Student: What is the target?

Tutor: A MoaD/ThiS family protein from Xylanibacillus composti, possibly just one domain of it. The site is a patch of strands and loops mixing hydrophobic and charged side chains.

Student: Here are the starting sequences.

Target: MKVMFSANGKLREALKGDVELYIEASSCSLHDAIRLVGEQLQPGQRDLLLDEDQHTVHQHILLAVNDEMVTEDEWLRDGDRISVLMPMAGG

Antibody Fv: VH: EVQLVESGGGLVQPGGSLRLSCAASGFDDEQPRNSWVRQAPGKGLEWVATIPIKKPLAYYLDSVKGRFTISRDSSKNTLYLQMNSLRAEDTAVYYCAPRYFLLFAYWGQGTLVTVSS VL: DIQMTQSPSSLSASVGDRVTITCKASQNIPPVLAWYQQKPGKAPKTLIYLAMNLNTGVPSRFSGSGSGTDFTLTISSLQPEDFATYFCLQARGRTLTFGQGTKVEIK

Folding the sequences together gives this model.
């Protein structure tokens, strides 16, 4: 399946824009898809997205699928658009 | 560049119908949900309806539910608002405003709907 | 549904003044809040998204702050082009709510 990741702020810069993610599965949790995107980041940039101590997305990050707010437990389908939004301007 | 052009406004009597159109250009066909927002003369902004890109179920302001229908023709990249059983309180400028990152990033110029005897 | 109350409804200010506009939500909301500027006869223009983020091309004299129920738009040094009406929007999900607006007028 194919999904699109979009982010704002420093995370968007680190990802160099939107990211198309190809997953060899018919469905995937948002949690797992986010971890795959994290693997594409430089090690020093992964902290923008992931809390490595808890293996989760940082709690201040807002998640949306197809422009609706969700949690990491959301199931993805082919063609879904994922938004990873940082409300605080990073520094 | 993204451009939005609303049309179809005009003068109509109470109980009448109008169909608004929003022609869009410069959008990626994977863009977020499209929405209508209105503003009564001299009043504030009011969200009216949203149709999600991937889901058929549209959302409406309670006061227009059952009377207004939002739809999209992806082949023409056009958003519609069918307004039936119009009332005086529906008088407003209607804006086409697609959602990005949960918020409205782009706005059209608006089209005026006047519902009057 | 969530109600958004803006204050003040209007204000008069001079060029160079610091202007502060507040929106209060009827309950705690995530920072999915935007600020818009609207001049007479024009469509709204996006200033701030996600409570604190400047939209592309918006001057740095505009800033957004707040969380929970209280959100603020600040204009650090008012310019002639800033005389307009300002609206906040909360967009927490399927229900979207604008504040009633704040008109900023020349003294």
């Amino acid at each position: 399946m194919k999904v699109m990741f979009s982010a704002n702020g420093k995370l968007r810069e680190a990802l160099k824009g939107d990211v198309e993610l190809y997953i060899e599965a018919s469905s995937c949790s948002l949690h797992d898809a986010i971890r795959l995107v994290g693997e594409q980041l430089q090690p020093g940039q992964r902290d923008l997205l992931l809390d490595e101590d808890q293996h989760t997305v940082h709690q201040h990050i807002l998640l949306a699928v197809n422009d609706e707010m969700v949690t990491e437990d959301e199931w993805l389908r082919d063609g879904d658009r994922i938004s990873v939004l940082m409300p605080m301007a990073g520094g | 560049e993204v451009q939005l052009v609303e049309s179809g406004g005009g003068l109509v009597q109470p109980g009448g119908s109008l169909r608004l159109s929003c022609a869009a250009s410069g959008f990626d066909d994977e863009q977020p949900r499209n929405s209508w927002v209105r503003q009564a003369p001299g009043k504030g902004l009011e969200w009216v309806a949203t149709i999600p890109i991937k889901k058929p179920l549209a959302y409406y302001l309670d006061s227009v539910k059952g009377r207004f229908t939002i739809s999209r023709d992806s082949s023409k990249n056009t958003l519609y608002l069918q307004m039936n059983s119009l009332r005086a309180e529906d008088t407003a400028v209607y804006y086409c405003a697609p959602r990005y990152f949960l918020l409205f990033a782009y706005w059209g110029q608006g089209t005026l709907v006047t519902v009057s005897s | 549904d969530i109600q958004m109350t803006q204050s003040p409804s209007s204000l008069s200010a001079s060029v160079g003044d610091r202007v502060t506009i507040t929106c209060k939500a009827s309950q705690n909301i995530p920072p999915v809040l935007a600020w818009y500027q609207q001049k007479p006869g024009k469509a709204p223009k996006t200033l701030i998204y996600l409570a604190m983020n400047l939209n592309t091309g918006v001057p740095s004299r505009f800033s957004g702050s707040g969380s929970g129920t209280d959100f603020t738009l600040t204009i650090s040094s008012l310019q002639p082009e800033d005389f307009a009406t300002y609206f906040c929007l909360q967009a927490r999900g399927r229900t979207l709510t604008f504040g009633q607006g704040t008109k900023v007028e020349i003294k």

Tutor: H: and L: mark the antibody's heavy and light chains, each numbered sequentially; unprefixed residues are the target's. Every structure and outcome here is computed, and none is measured. Each variant is compared with the baseline, the best design so far.

Student: H:E30 hydrogen-bonds through its backbone to R81, H:L102 lies against A64, D67, E68, M69 and L85, and L:Y49 grazes N8. How do you rate H:E30H, H:L102I and L:Y49R?

Tutor: Very harmful to predicted binding. No reliable pose emerges, so there are no new contacts to read. Isoleucine's branching may fit poorly where leucine sat.

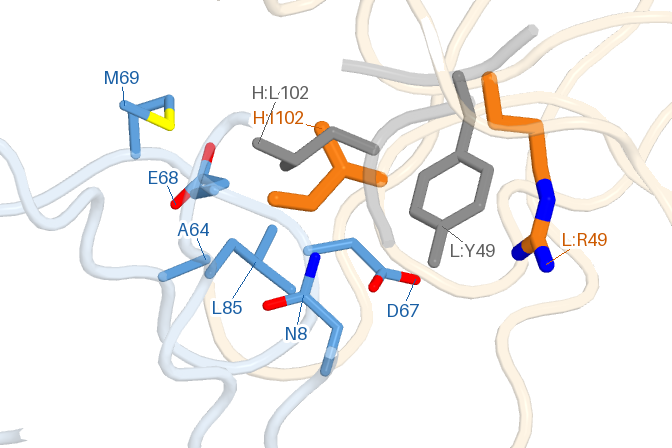
H:L102I and L:Y49R near N8, D67, M69 and L85, with old side chains gray, new ones orange and target residues blue. Dashes in these pictures mark polar contacts in a single prediction; some don't hold up in repeat predictions, and the text doesn't count them.

Student: H:Y100 brushes D67, and L:L50 rests on L85. Would I regret ordering H:Y100P, L:Y49L and L:L50D?

Tutor: Probably; predicted binding falls sharply. The pose is uncertain, but aspartate beside hydrophobic L85 could be costly, and proline may distort CDR-H3.

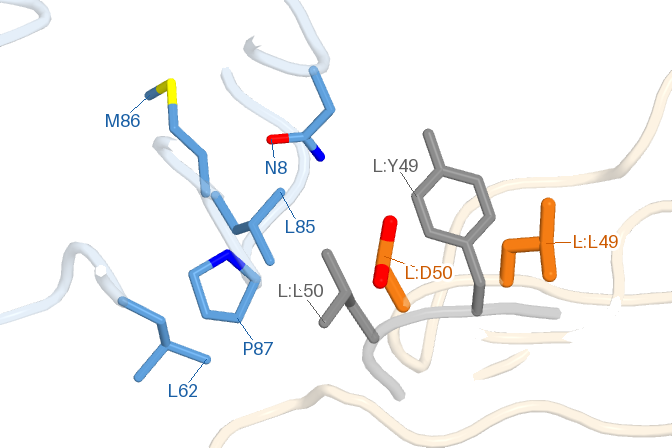
L:L50D and L:Y49L near N8 and L85, overlaid on the baseline pose.

Student: H:R33 has no steady partner, L:P30 touches M69, and L:N53 hydrogen-bonds to P87's backbone. What's the likely effect of H:R33K, L:P30G and L:N53T?

Tutor: A large predicted loss, with no dependable placement. Glycine might loosen CDR-L1, and threonine might not reach P87.

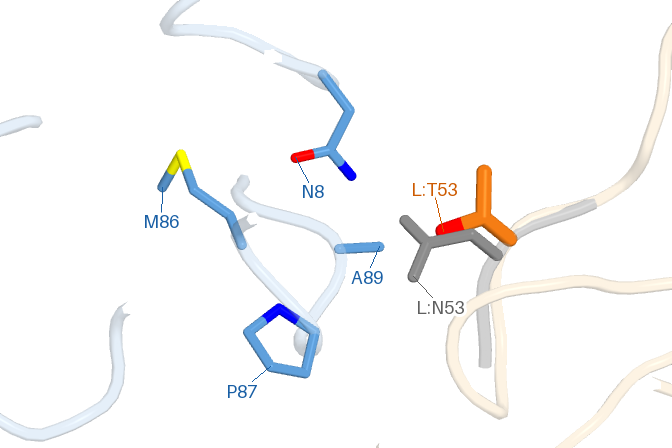
L:N53T near M86 and P87, overlaid on the baseline pose.

Student: H:K55 forms a salt bridge with E68, while H:F101 covers S6, A7, N8, S83 and L85. Rate H:K55E with H:F101G.

Tutor: Strongly harmful, most likely, and the pose is unresolved. Glutamate could repel E68, while glycine would leave the strand surface uncovered.

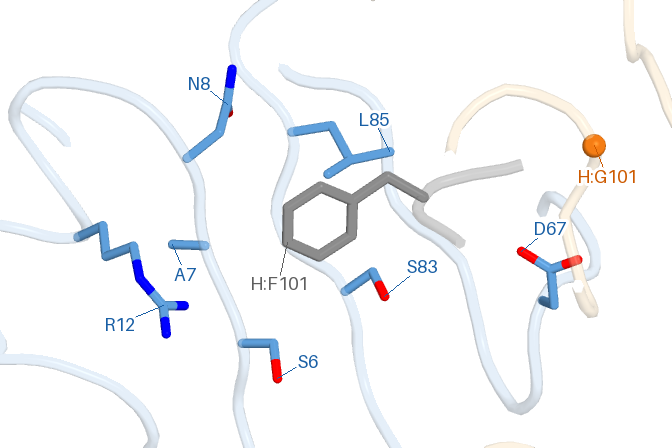
H:F101G near S6, A7, N8 and L85, overlaid on the baseline pose.

Student: H:L102 and L:L50 both touch L85. Is H:L102Y with L:L50Y an order I'd regret?

Tutor: Probably; binding is predicted to be far weaker. No convincing complex appears, perhaps because the rings crowd spaces that suit leucine.

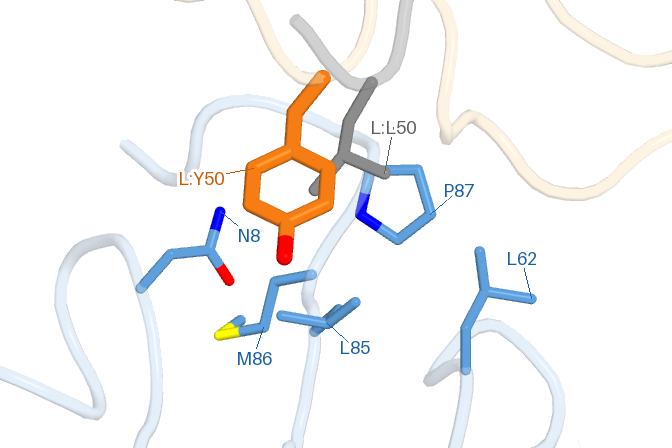
L:L50Y near L85 and P87, overlaid on the baseline pose.

Student: H:E30 sits against R81, and L:V32 skims L62 and M69. What should I expect from H:E30D and L:V32S?

Tutor: A steep predicted drop, without a trustworthy pose. Aspartate keeps the charge and valine's contacts were marginal, so the contacts don't explain it.

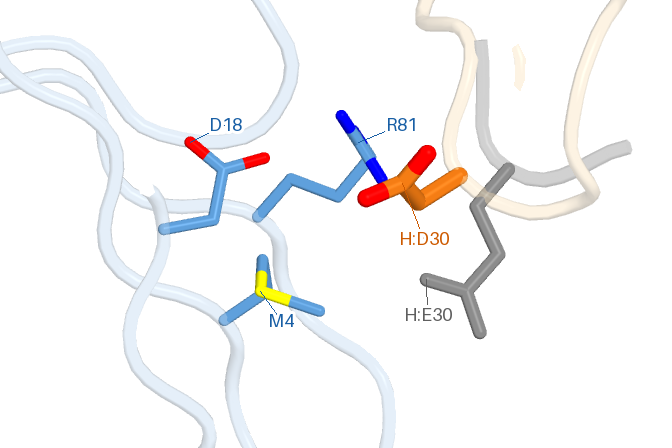
H:E30D near D18 and R81, overlaid on the baseline pose.

Student: H:R99 makes a salt bridge with D67. How does H:R99L rate alongside H:E30Q, next to R81?

Tutor: Harmful, most likely. The placement is unreliable, though both mutations remove a charge that may complement its target neighbor.

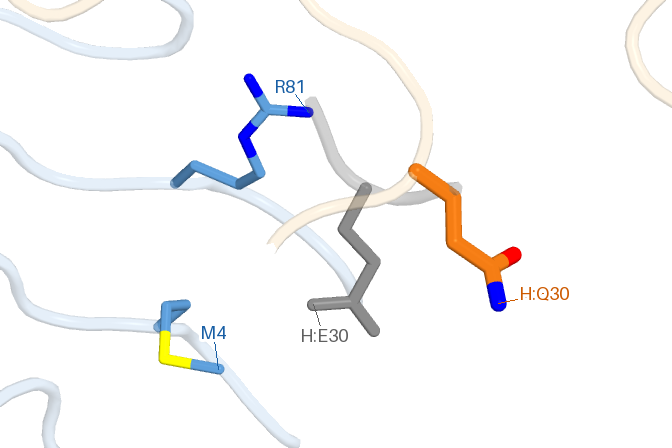
H:E30Q near M4 and R81.

Student: Would I regret H:R99Q, L:Y49M and L:L50F, at the positions facing D67, N8 and L85 respectively?

Tutor: Probably; the predicted loss is large, and no pose is settled. Glutamine may replace arginine poorly beside D67, or the ring may crowd L85.

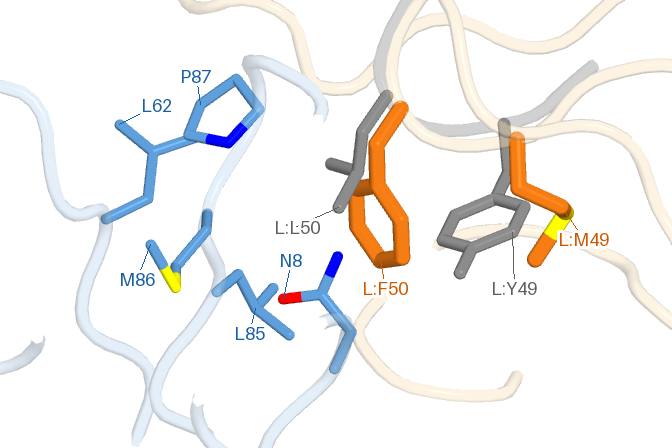
L:L50F and L:Y49M near N8 and L85, overlaid on the baseline pose.

Student: H:Y59 hydrogen-bonds to E68, and L:Y49 just reaches N8. What's the likely effect of H:Y59R with L:Y49K?

Tutor: A large loss in predicted binding, with no credible pose. Arginine could in principle pair with E68, so the cause is unclear.

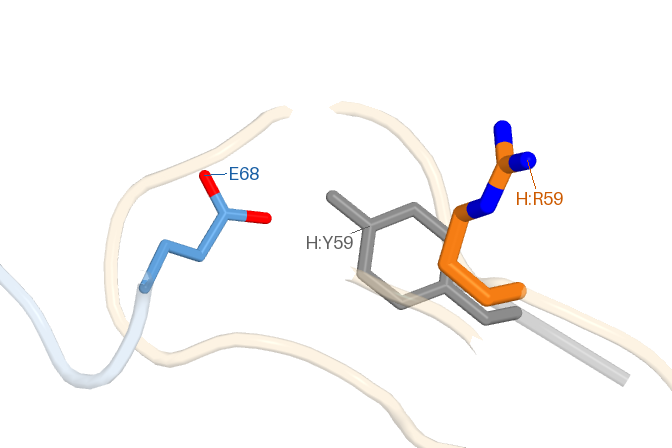
H:Y59R near E68.

Student: H:K54 lies along N66 and G79, and H:L102's backbone hydrogen-bonds to D67. Rate H:K54Y with H:L102P.

Tutor: Harmful, by the prediction. The pose is doubtful, but proline lacks a backbone NH to donate, and tyrosine may be too bulky here.

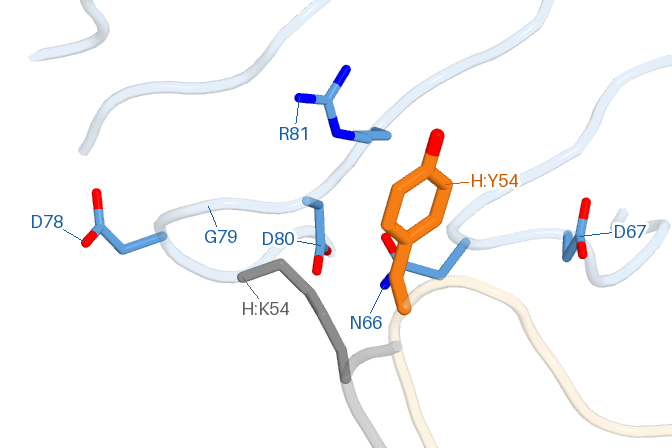
H:K54Y near N66 and G79.

Student: H:P52 has no consistent contact, L:P31 meets L62 and P87, and L:M52 meets M88. Would I regret H:P52N, L:P31F and L:M52S?

Tutor: No, predicted binding improves, and this becomes the baseline. H:N52 hydrogen-bonds to N66's backbone, L:F31 spreads across L62, L85, M86 and P87, and L:P30 gains L62. L:S52 hardly reaches M88, H:R99 loses its salt bridge, and H:L102 leaves A64 and E68. Fuller hydrophobic coverage plausibly outweighs those losses, though no mutation is isolated.

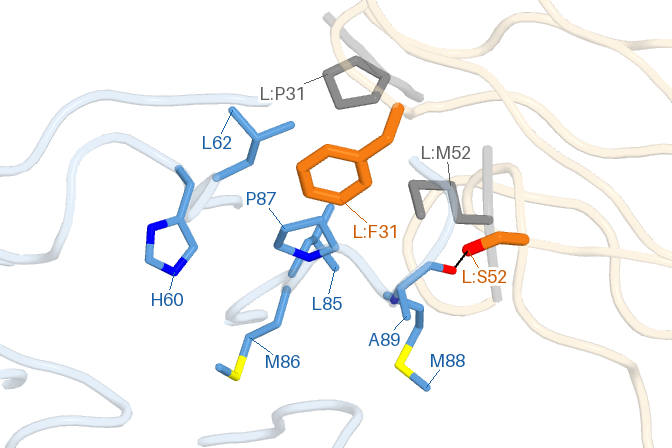
L:P31F and L:M52S near L62, L85, M86, P87 and M88.

Student: In this baseline, H:K54 touches N66 and hydrogen-bonds to G79's backbone, while H:K55 pairs with E74. What's the likely effect of H:K54P and H:K55R?

Tutor: A predicted gain, and both carry forward. H:P54 rests on G79, and H:R55 forms a salt bridge with D80 while lying against R77, despite their like charges. H:N52 gains a hydrogen bond to E68, and H:I53's backbone gains one to R81. Proline may hold CDR-H2 in a shape that favors these contacts.

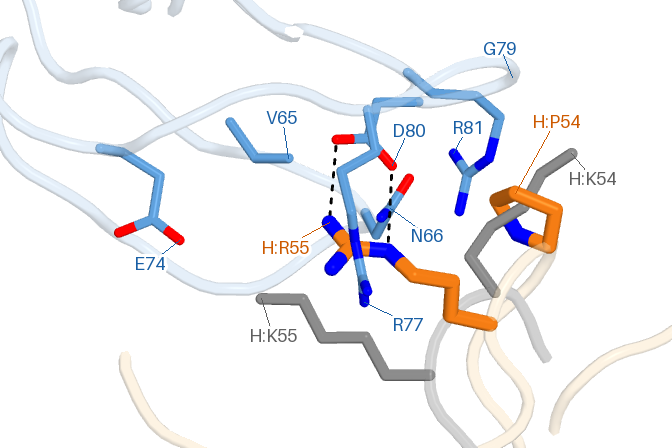
H:K54P and H:K55R near E74, R77, G79 and D80.

Student: H:P54 touches G79, H:F101 covers S6, A7, N8 and L85, and L:F31 spans L62 and L85 through P87. Rate H:P54I, H:F101K and L:F31L.

Tutor: Very harmful, most likely, so the baseline stays. There is no firm pose, but lysine may bury a charge beside L85, and leucine offers less surface than L:F31.

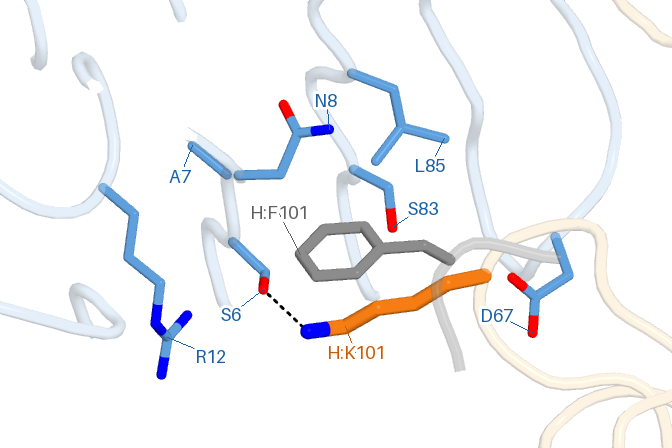
H:F101K near S6, A7, N8 and L85.

Student: With H:F101 on that same patch and L:R92 against M69, would I regret H:F101L and L:R92F?

Tutor: No, predicted binding strengthens, giving a new baseline. H:L101 keeps the ring's partners, and L:F92 contacts M69. H:Y100 now touches S6 and hydrogen-bonds to D18, while H:N52 loses its bond to E68. The smaller leucine may let CDR-H3 settle closer, and phenylalanine may suit methionine better; their shares can't be separated.

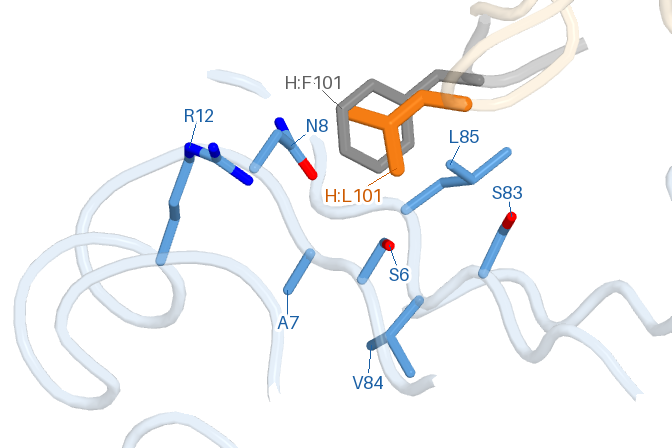
H:F101L near S6, A7, N8 and L85.

Student: H:R33 still lacks a steady partner, and H:R99 leans on D67. What's the likely effect of H:R33K with H:R99F?

Tutor: A large loss is expected, so neither is kept. H:K33 hydrogen-bonds to D67's backbone, but H:F99 only grazes that residue. H:N34 loses its bond to D67, and H:Y100 loses its S6 contact and D18 bond. The ring may suit this polar spot poorly and shift CDR-H3.

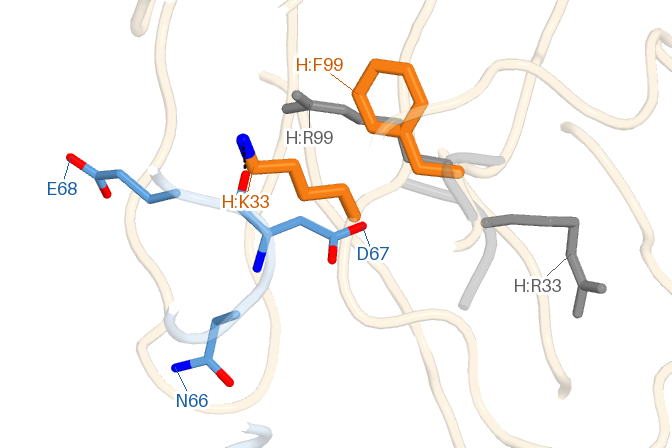
H:R33K and H:R99F near N66, D67 and E68, with the baseline overlaid on the variant's pose.

Student: Which design is best overall?

Tutor: The one carrying H:P52N, H:K54P, H:K55R, H:F101L, L:P31F, L:M52S and L:R92F. Its modelled interface is confident, and its predicted binding is far better than the start's.

Its sequence: VH: EVQLVESGGGLVQPGGSLRLSCAASGFDDEQPRNSWVRQAPGKGLEWVATINIPRPLAYYLDSVKGRFTISRDSSKNTLYLQMNSLRAEDTAVYYCAPRYLLLFAYWGQGTLVTVSS VL: DIQMTQSPSSLSASVGDRVTITCKASQNIPFVLAWYQQKPGKAPKTLIYLASNLNTGVPSRFSGSGSGTDFTLTISSLQPEDFATYFCLQAFGRTLTFGQGTKVEIK

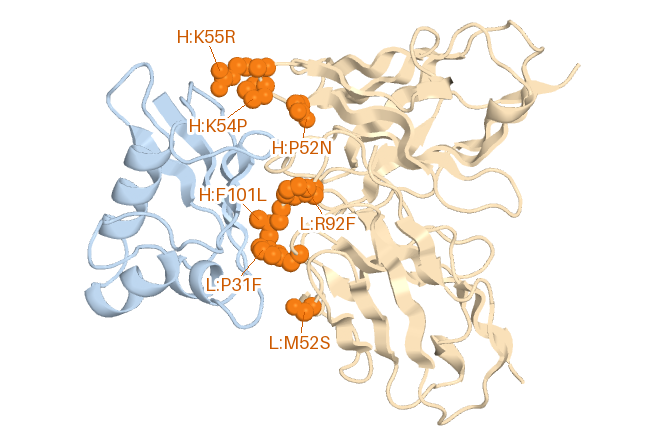
The final complex, target pale blue and binder pale orange, with side chains that differ from the start as orange spheres.

Student: So what does this target want?

Tutor: The predictions favor hydrophobic coverage around L85: leucines at H:101, H:102 and L:50, phenylalanine at L:31 reaching L62 through to P87, and another at L:92 against M69.

Around that core, they favor polar partners for charged residues: H:N34 and H:R99 at D67, H:Y59 and L:R94 at E68, H:R55 at D80, and H:Y100 at D18 and R12. A compact proline at H:54 appears to suit G79.

They argue against glycine or lysine at H:101, aspartate or rings at L:50, and glutamate at H:55. Every variant replacing H:E30, H:R99, H:L102 or L:Y49 also fares worse. Mutations always come in groups, however, so these warnings are firmer for the combinations than for any single residue.